Designing a minibinder for a bacterial DUF1579 domain-containing protein

The starting design is a helical binder of 76 residues, directed at a bacterial DUF1579 domain-containing protein. All structures and outcomes here come from computation, not experiment.

Target: MSDNAQGQTDSGMPECMNVEELEQHRWLARFVGDWSFTARMQNPDGSEHVTQGSESVSMLGDIWFVADGQGEMPDGGSAKMRMTVGYDPARGKFVGSWIGTMMLLHWVYEGQLSEDGNSLHLVAEGPDFSGGNSTRMYRDTIEYVSDDFRRLRSAMQAEDGSWQEFNVAEYHRVK

Starting binder: EEDEEDEEEIEELVERVEEALAIVQGVPLEDLRNDPEFQSELRHKVKTALDNGLSPFLIIFFVLYHAMAFFRRRRR

Structure prediction before any mutation:
């Protein structure tokens, strides 16, 4: 007779309550630490708009990536933001959220690693600002470059299905 | 002739940015429309983006980004 454990530990806890750190959680943990960033997007006059900021990344319970950021607003003020990312093995997907002090929207992510394993594509449904009451897909891509350098690329999905980037932030680890 | 066509395009894009700002920050549209300084700045940014050949989609996105800071600053 094969071992038919009832899915409980020797302590009597259900197996579903025994949290296991998976490779996906370890991938997220690579970013733990303090970072400075420069974000670039185009101004209306065609010139480059550059903002500076910082971000502190930690893992909650070794399984939840939490990034607390602060960045400049165009008016010289500041904004704070929080990104959370985890992995749901039952769904086979990364999951998470993004919130910031500049807007009331709660962005909800689902994501997958790229084929080469160096990028995490986080998609979220959001308002279609070009018209109506419809929604549109947006994508934030966390791009691992090295232990001390990463990018966050933000894009909107066009009607033809292509991704059109509108912001790129470069993060450097603070020593 | 061309001025009239430009003015209509500017008005359309201004309206879309106002609608977007209402969605993302919860500001009532009539508050935006009744704020002459905001309207002047918004129209200027839209016109500047059109003059620089930005597509309507990118205009809405980039002008919205700047507009969020402008109105929030005024609330304080």
């Amino acid at each position: 007779m094969s071992d038919n454990a009832q899915g409980q530990t020797d302590s009597g806890m259900p197996e579903c309550m025994n949290v296991e750190e998976l490779e996906q959680h370890r991938w997220l943990a690579r970013f733990v630490g303090d970072w400075s960033f420069t974000a670039r997007m185009q101004n209306p006059d065609g010139s480059e708009h550059v903002t500076q900021g910082s971000e502190s990344v930690s893992m909650l319970g070794d399984i939840w990536f939490v990034a607390d950021g602060q960045g400049e607003m165009p008016d010289g003020g500041s904004a704070k933001m929080r990104m959370t990312v985890g992995y749901d093995p039952a769904r086979g997907k990364f999951v998470g959220s993004w919130i910031g002090t500049m807007m009331l929207l709660h962005w909800v992510y689902e994501g997958q690693l790229s084929e080469d394993g160096n990028s995490l594509h986080l998609v979220a449904e959001g308002p279609d600002f070009s018209g109506g009451n419809s929604t549109r897909m947006y994508r934030d891509t966390i791009e691992y470059v090295s232990d001390d350098f990463r990018r966050l690329r933000s894009a909107m999905q066009a009607e033809d299905g292509s991704w059109q980037e509108f912001n790129v932030a470069e993060y450097h680890r603070v020593k | 002739e061309e001025d009239e066509e430009d003015e209509e395009e500017i008005e359309e894009l201004v309206e879309r940015v106002e609608e977007a700002l209402a969605i993302v920050q919860g500001v009532p549209l009539e508050d935006l429309r009744n704020d002459p300084e905001f309207q002047s700045e918004l129209r200027h940014k839209v016109k500047t983006a059109l003059d620089n050949g930005l597509s309507p989609f990118l205009i809405i996105f980039f002008v919205l980004y700047h507009a969020m800071a402008f109105f929030r600053r005024r609330r304080r």

Helix 1 lies against the target's loops around L104 and F129, and helix 3 meets target P44 and D45. Helix 4 runs across the target's strands, from M156 and F166 past M41 toward the P74 loop. Residues are the binder's unless marked as the target's, and each trial modifies the best design so far.

Trial 1. N52 touches target D45, F62 target M41, Q42 and F166, and L64 target F129. Does the N52A, F62M, L64F variant bind less well than the starting design?

Prediction: Yes, far less well. No reliable complex emerges, so the contacts cannot show which substitution is responsible.

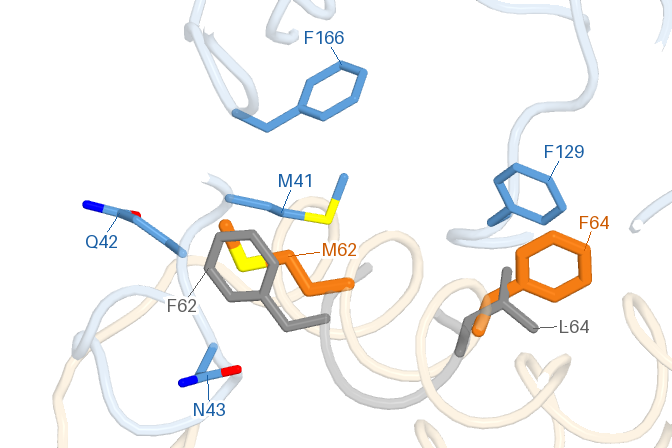
F62M and L64F near target M41, F129 and F166, with old side chains gray, new ones orange and target residues blue. Here and below, any dashes link polar atoms that lie close in one sampled model; the text goes by what most predictions agree on, which may be fewer bonds.

Trial 2. S55 has no lasting contact, F57 rests on target M156, and H66 hydrogen-bonds to target N43 beside P44 and P74. Are S55N, F57D and H66F expected to increase affinity?

Prediction: Yes, an increase is expected, and all three are kept. N55 hydrogen-bonds to target Q164, D57 only grazes target M156, and F66 nestles among target N43, P44, H49 and P74. A nonpolar ring may suit this proline-lined site, though its share of the gain is unknown.

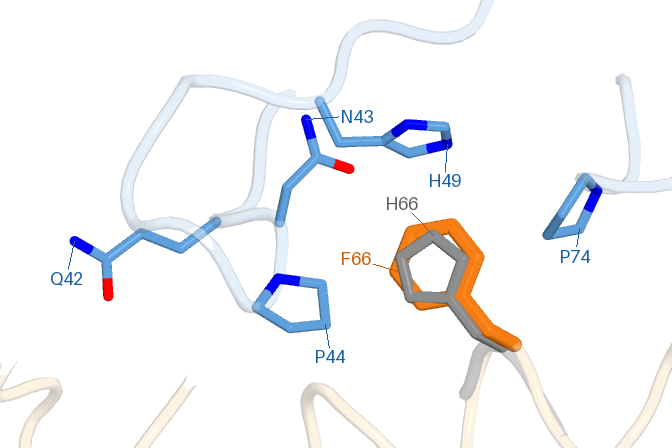
H66F among target N43, P44, H49 and P74.

Trial 3. Loop residue L54 touches target Q42, P44 and G46, while F62 starts out against target M41, Q42 and F166. How would binding shift with L54N and F62I?

Prediction: It would probably strengthen, and both are kept. N54 hydrogen-bonds to target Q42, and I62 sits against target Q42 and P44. D57 gains a salt bridge with target R136, while N55 loses its hydrogen bond. The new polar pairings may outweigh that loss.

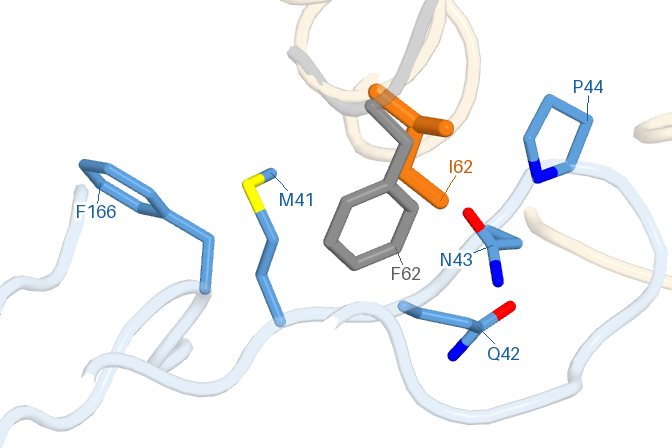
F62I beside target M41, Q42, P44 and F166.

Trial 4. R16 touches target S130, and D57 pairs with target R136 beside M156. Predict the direction in which R16Y and D57E shift affinity.

Prediction: Downward; affinity likely drops. Y16 touches target S130 and G131. E57 keeps the salt bridge but comes close to target E159, so the longer acid may suffer repulsion.

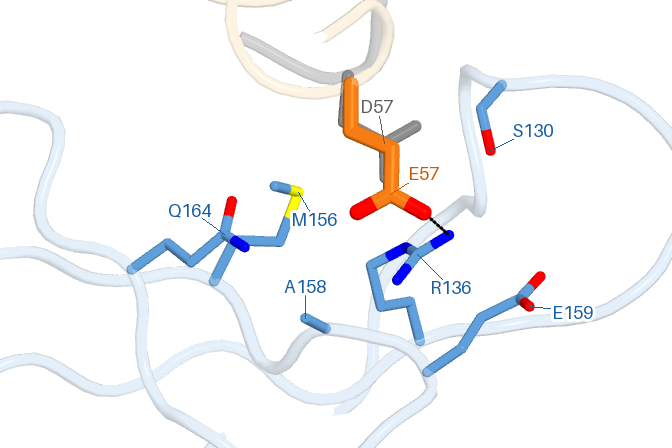
D57E near target R136, M156 and E159.

Trial 5. A49 in helix 3 rests on target P44, and N54 hydrogen-bonds to target Q42. Does the A49Q, N54D variant bind less well than the best design so far?

Prediction: Yes, far less well. Q49 hydrogen-bonds to the backbone of target N43 and P44, but D54 loses the bond to target Q42, and I62 leaves target P44. Aspartate lacks asparagine's side-chain hydrogen-bond donor, and the larger residue at 49 may also disturb the fit.

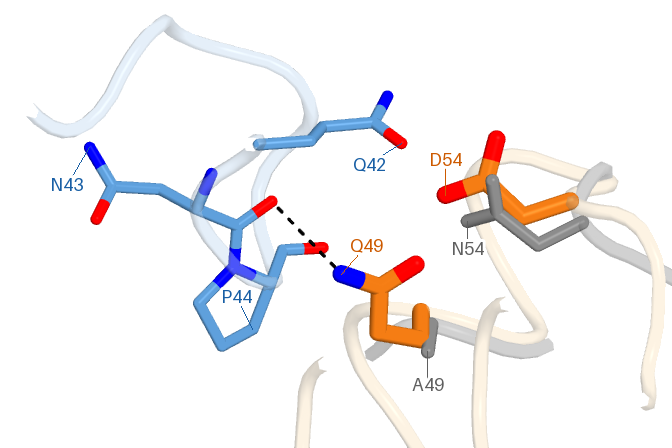
A49Q and N54D beside target Q42, N43 and P44.

Trial 6. Near the end of helix 4, R72 brushes target T101 and M102, and R73 brushes target D75. Are R72L and R73Y expected to increase affinity?

Prediction: No; little change is expected, and neither is kept. L72 meets target M73 and M102, and Y73 target G76 and G77, while A69 loses target D75. This edge of the interface seems tolerant.

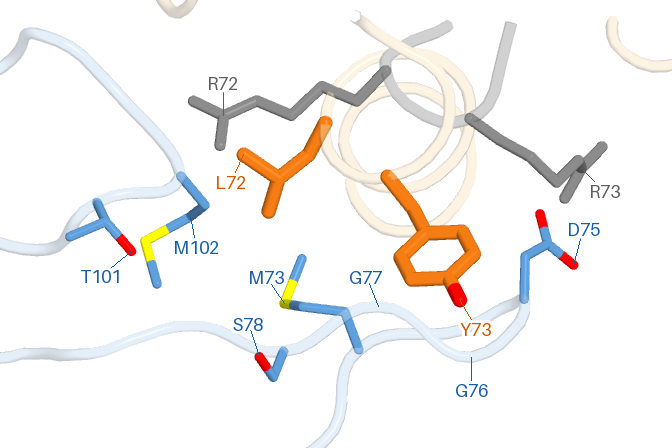
R72L and R73Y near target M73, D75, G76, G77 and M102.

Trial 7. N52 touches target D45, and D57 has its salt bridge to target R136. How would binding shift with N52H and D57S?

Prediction: It would likely weaken greatly, with no dependable pose found. Serine cannot form the salt bridge, but N52 is also replaced in trial 1, so either substitution could matter.

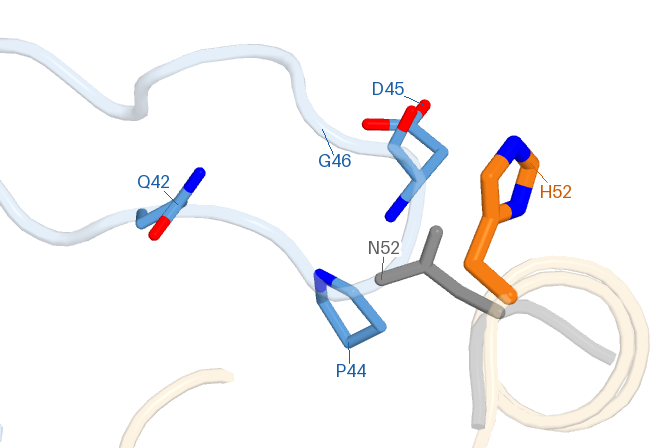
N52H near target Q42, P44 and D45.

Trial 8. F61 contacts target F129, Y138, M156 and F166, and A69 lies against target M73, P74 and D75. Predict the direction in which F61N and A69Y shift affinity.

Prediction: Downward; affinity likely drops steeply, and the binder's placement becomes uncertain. Asparagine is probably too polar for that hydrophobic patch, and tyrosine may be too bulky for alanine's space.

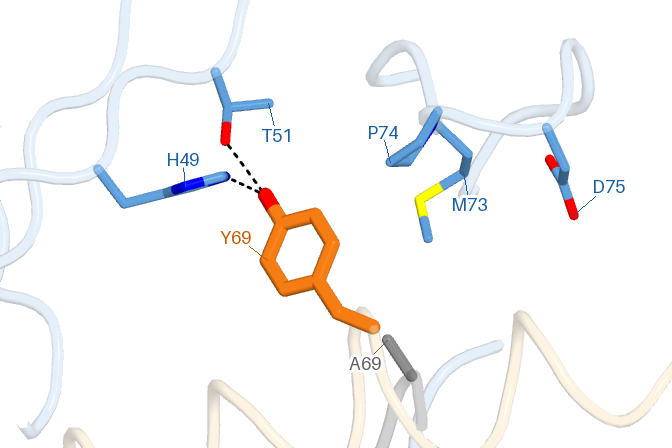
A69Y near target M73, P74 and D75.

Trial 9. A20 and L64 both touch target F129, and A69 faces the target's P74 loop. Does the A20R, L64M, A69I variant bind less well than the best design so far?

Prediction: Yes, far less well. The binder moves: R20 reaches target G131 and G132, M64 stays on target F129, I69 has no stable partner, and V24 loses target L104 and L105. Enlarging two alanines may prevent the helices from sitting close.

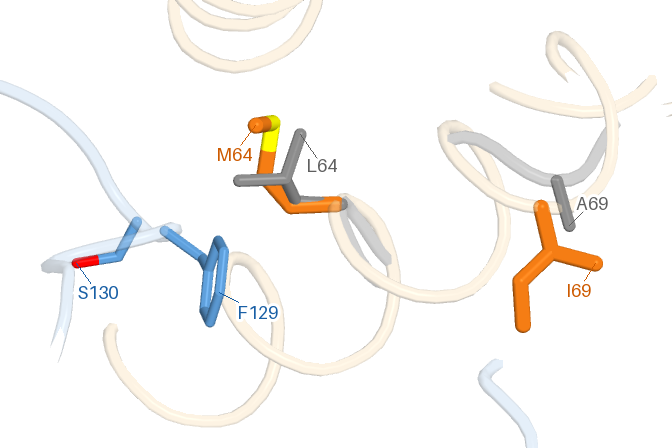
A69I and L64M with target F129 and S130, the earlier binder overlaid on the variant's pose.

Trial 10. T48 touches target P44 and D45, and R72 skims target T101 and M102. Are T48M and R72Q expected to increase affinity?

Prediction: No; about the same affinity is expected, and neither is kept. M48 retains threonine's partners, while Q72 lightly meets target M73 and S78. A similar contact at 48 and a marginal one at 72 probably leave little to change.

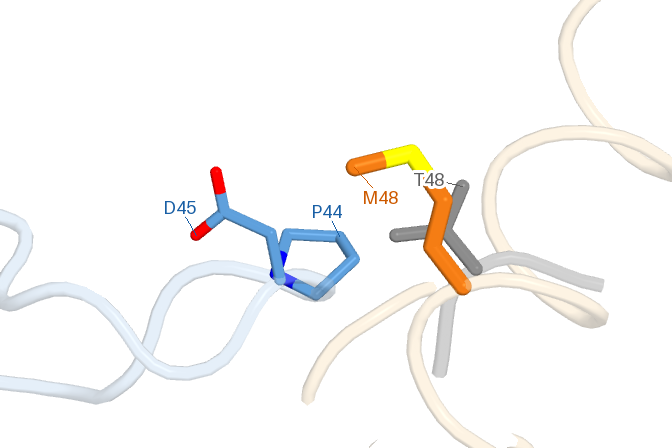
T48M beside target P44 and D45.

Trial 11. V24 touches target L105 and F129 and forms a backbone hydrogen bond with target L104. K45 rests on target P44, and R76 has no regular partner. How would binding shift with V24A, K45L and R76P?

Prediction: It would likely weaken greatly. No trustworthy pose remains to explain why, though alanine would offer less hydrophobic surface than valine.

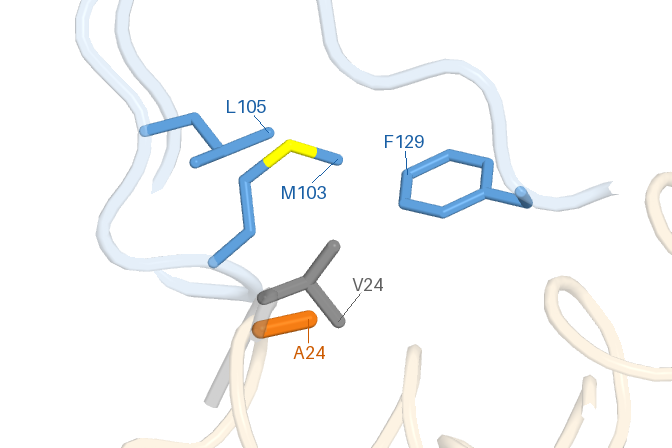
V24A near target M103, L105 and F129, the variant overlaid on the earlier design's pose.

Trial 12. R16 touches target S130, and F61 lies among target F129, Y138, M156 and F166. Predict the direction in which R16H and F61I shift affinity.

Prediction: Upward; affinity likely rises, and both are kept. H16 hydrogen-bonds to the backbone of target S130, while I61 retains target M156 and F166. The hydrogen bond may help, and position 61 seems to need hydrophobicity more than a ring.

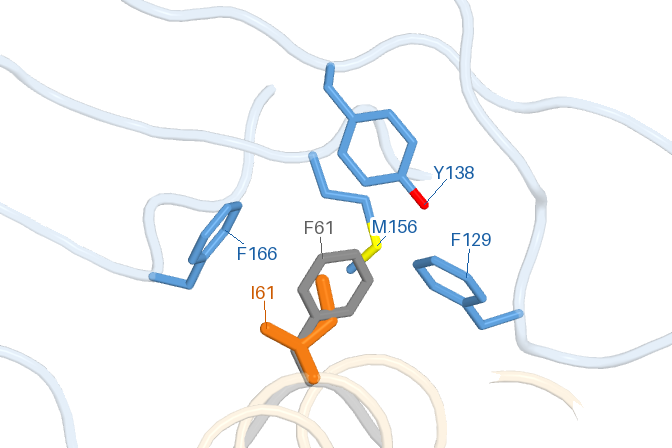
F61I among target F129, Y138, M156 and F166.

Trial 13. I23 grazes target L105, P127 and F129, L58 grazes target Q42, M156 and F166, and I62 sits against target Q42 and P44. Does the I23K, L58F, I62F variant bind less well than the best design so far?

Prediction: Yes, far less well. The pose changes, and H16 loses target S130. K23 just reaches target L104, F58 meets target R136, M156 and Q164, and F62 keeps only target P44. The added bulk, or a charge near hydrophobic residues, may displace the binder.

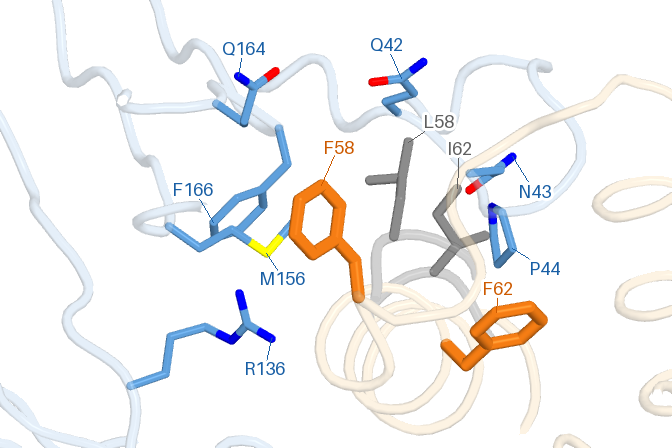
L58F and I62F near target Q42, P44, R136, M156 and Q164.

Trial 14. A49 rests on target P44, and R73 now hydrogen-bonds to the backbone of target D75. Are A49R and R73Y expected to increase affinity?

Prediction: No; a large decrease is expected. R49 only brushes target Q42 and N43, Y73 meets target G77, and both N52 and N54 lose their hydrogen bonds to target Q42. Since R73Y is tolerated in trial 6, crowding at 49 is the likelier cause.

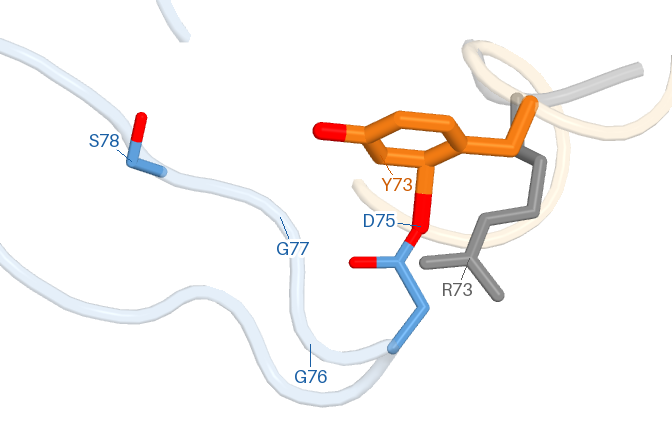
R73Y near target D75, G76 and G77.

Trial 15. A69 lies against target M73, P74 and D75, and R73 bonds to that same D75. How would binding shift with A69K and R73I?

Prediction: It would likely weaken greatly, and no convincing complex forms. With trials 8 and 9, this suggests little room at 69, although that position never changes alone.

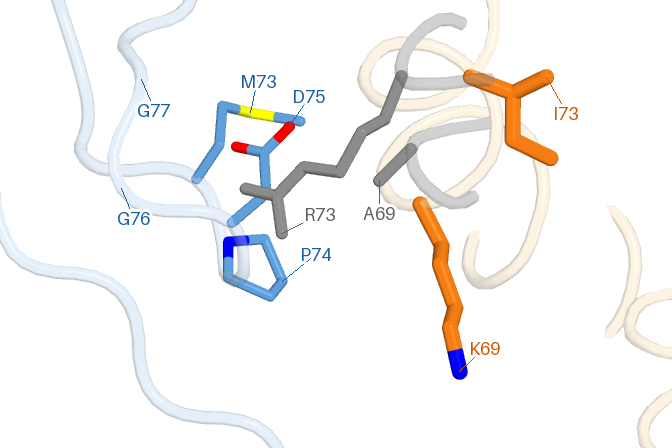
A69K and R73I near target M73, P74 and D75.

Trial 16. T48 touches target P44 and D45, and Y65 spans target M41, H49 and P74. Predict the direction in which T48Y and Y65L shift affinity.

Prediction: Downward; affinity likely drops sharply. Y48 keeps threonine's partners, but L65 reaches only target M41, and N52 loses its bond to target Q42. Leucine probably cannot cover the surface that the ring does.

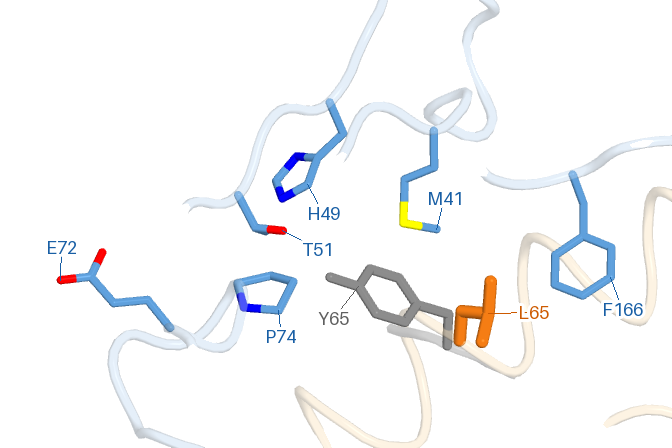
Y65L near target M41, H49 and P74.

Trial 17. A49 sits on target P44, and R73 bonds to target D75. Does the A49E, R73P variant bind less well than the best design so far?

Prediction: Yes, far less well. E49 hardly reaches target N43, P73 has no lasting contact, and K45 and T48 come away from the target. A larger residue at 49 may push helix 3 off, and proline may distort helix 4.

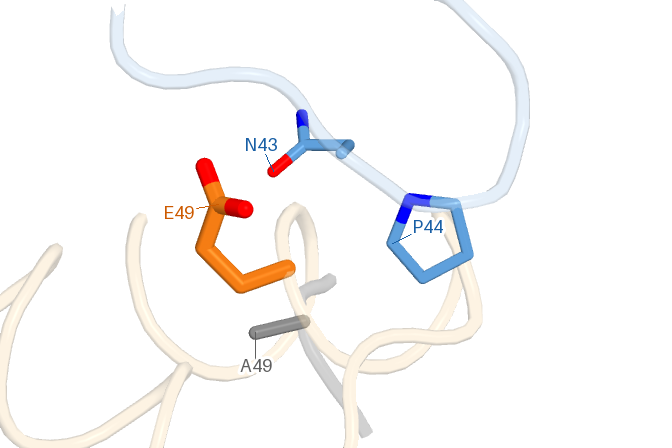
A49E beside target N43 and P44.

The best design overall comes from trial 12 and is predicted to bind far better than the start. It carries R16H, L54N, S55N, F57D, F61I, F62I and H66F.

Final binder: EEDEEDEEEIEELVEHVEEALAIVQGVPLEDLRNDPEFQSELRHKVKTALDNGNNPDLIIIIVLYFAMAFFRRRRR

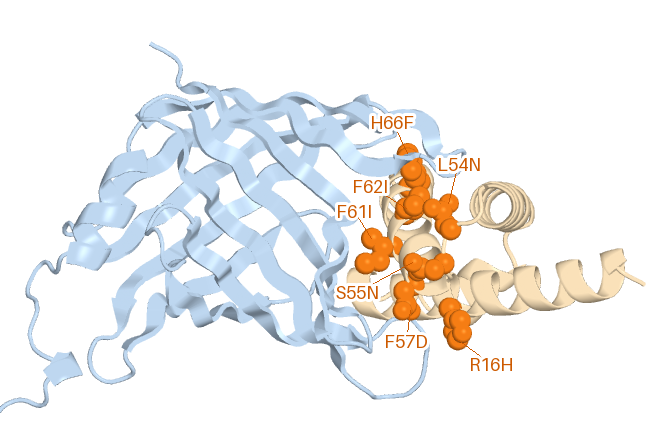
The final complex, with the target pale blue, the binder pale orange and side chains that differ from the start as orange spheres.

Because substitutions come in groups, preferences at single positions are inferences. The predictions favor a hydrophobic center: A20, V24 and L64 around target F129, I61 on target M156 and F166, I62 by target P44, and aromatic rings at 65 and 66 against target H49 and P74. Around it they favor compact polar partners: H16 for the backbone of target S130, N52 and N54 for target Q42, and D57 for target R136.

Positions 48, 72 and 73 tolerate some change. The predictions argue against enlarging A49 or A69, whether with neutral or charged side chains, and against making 61 polar, removing the ring at 65, or lengthening or neutralizing the acid at 57.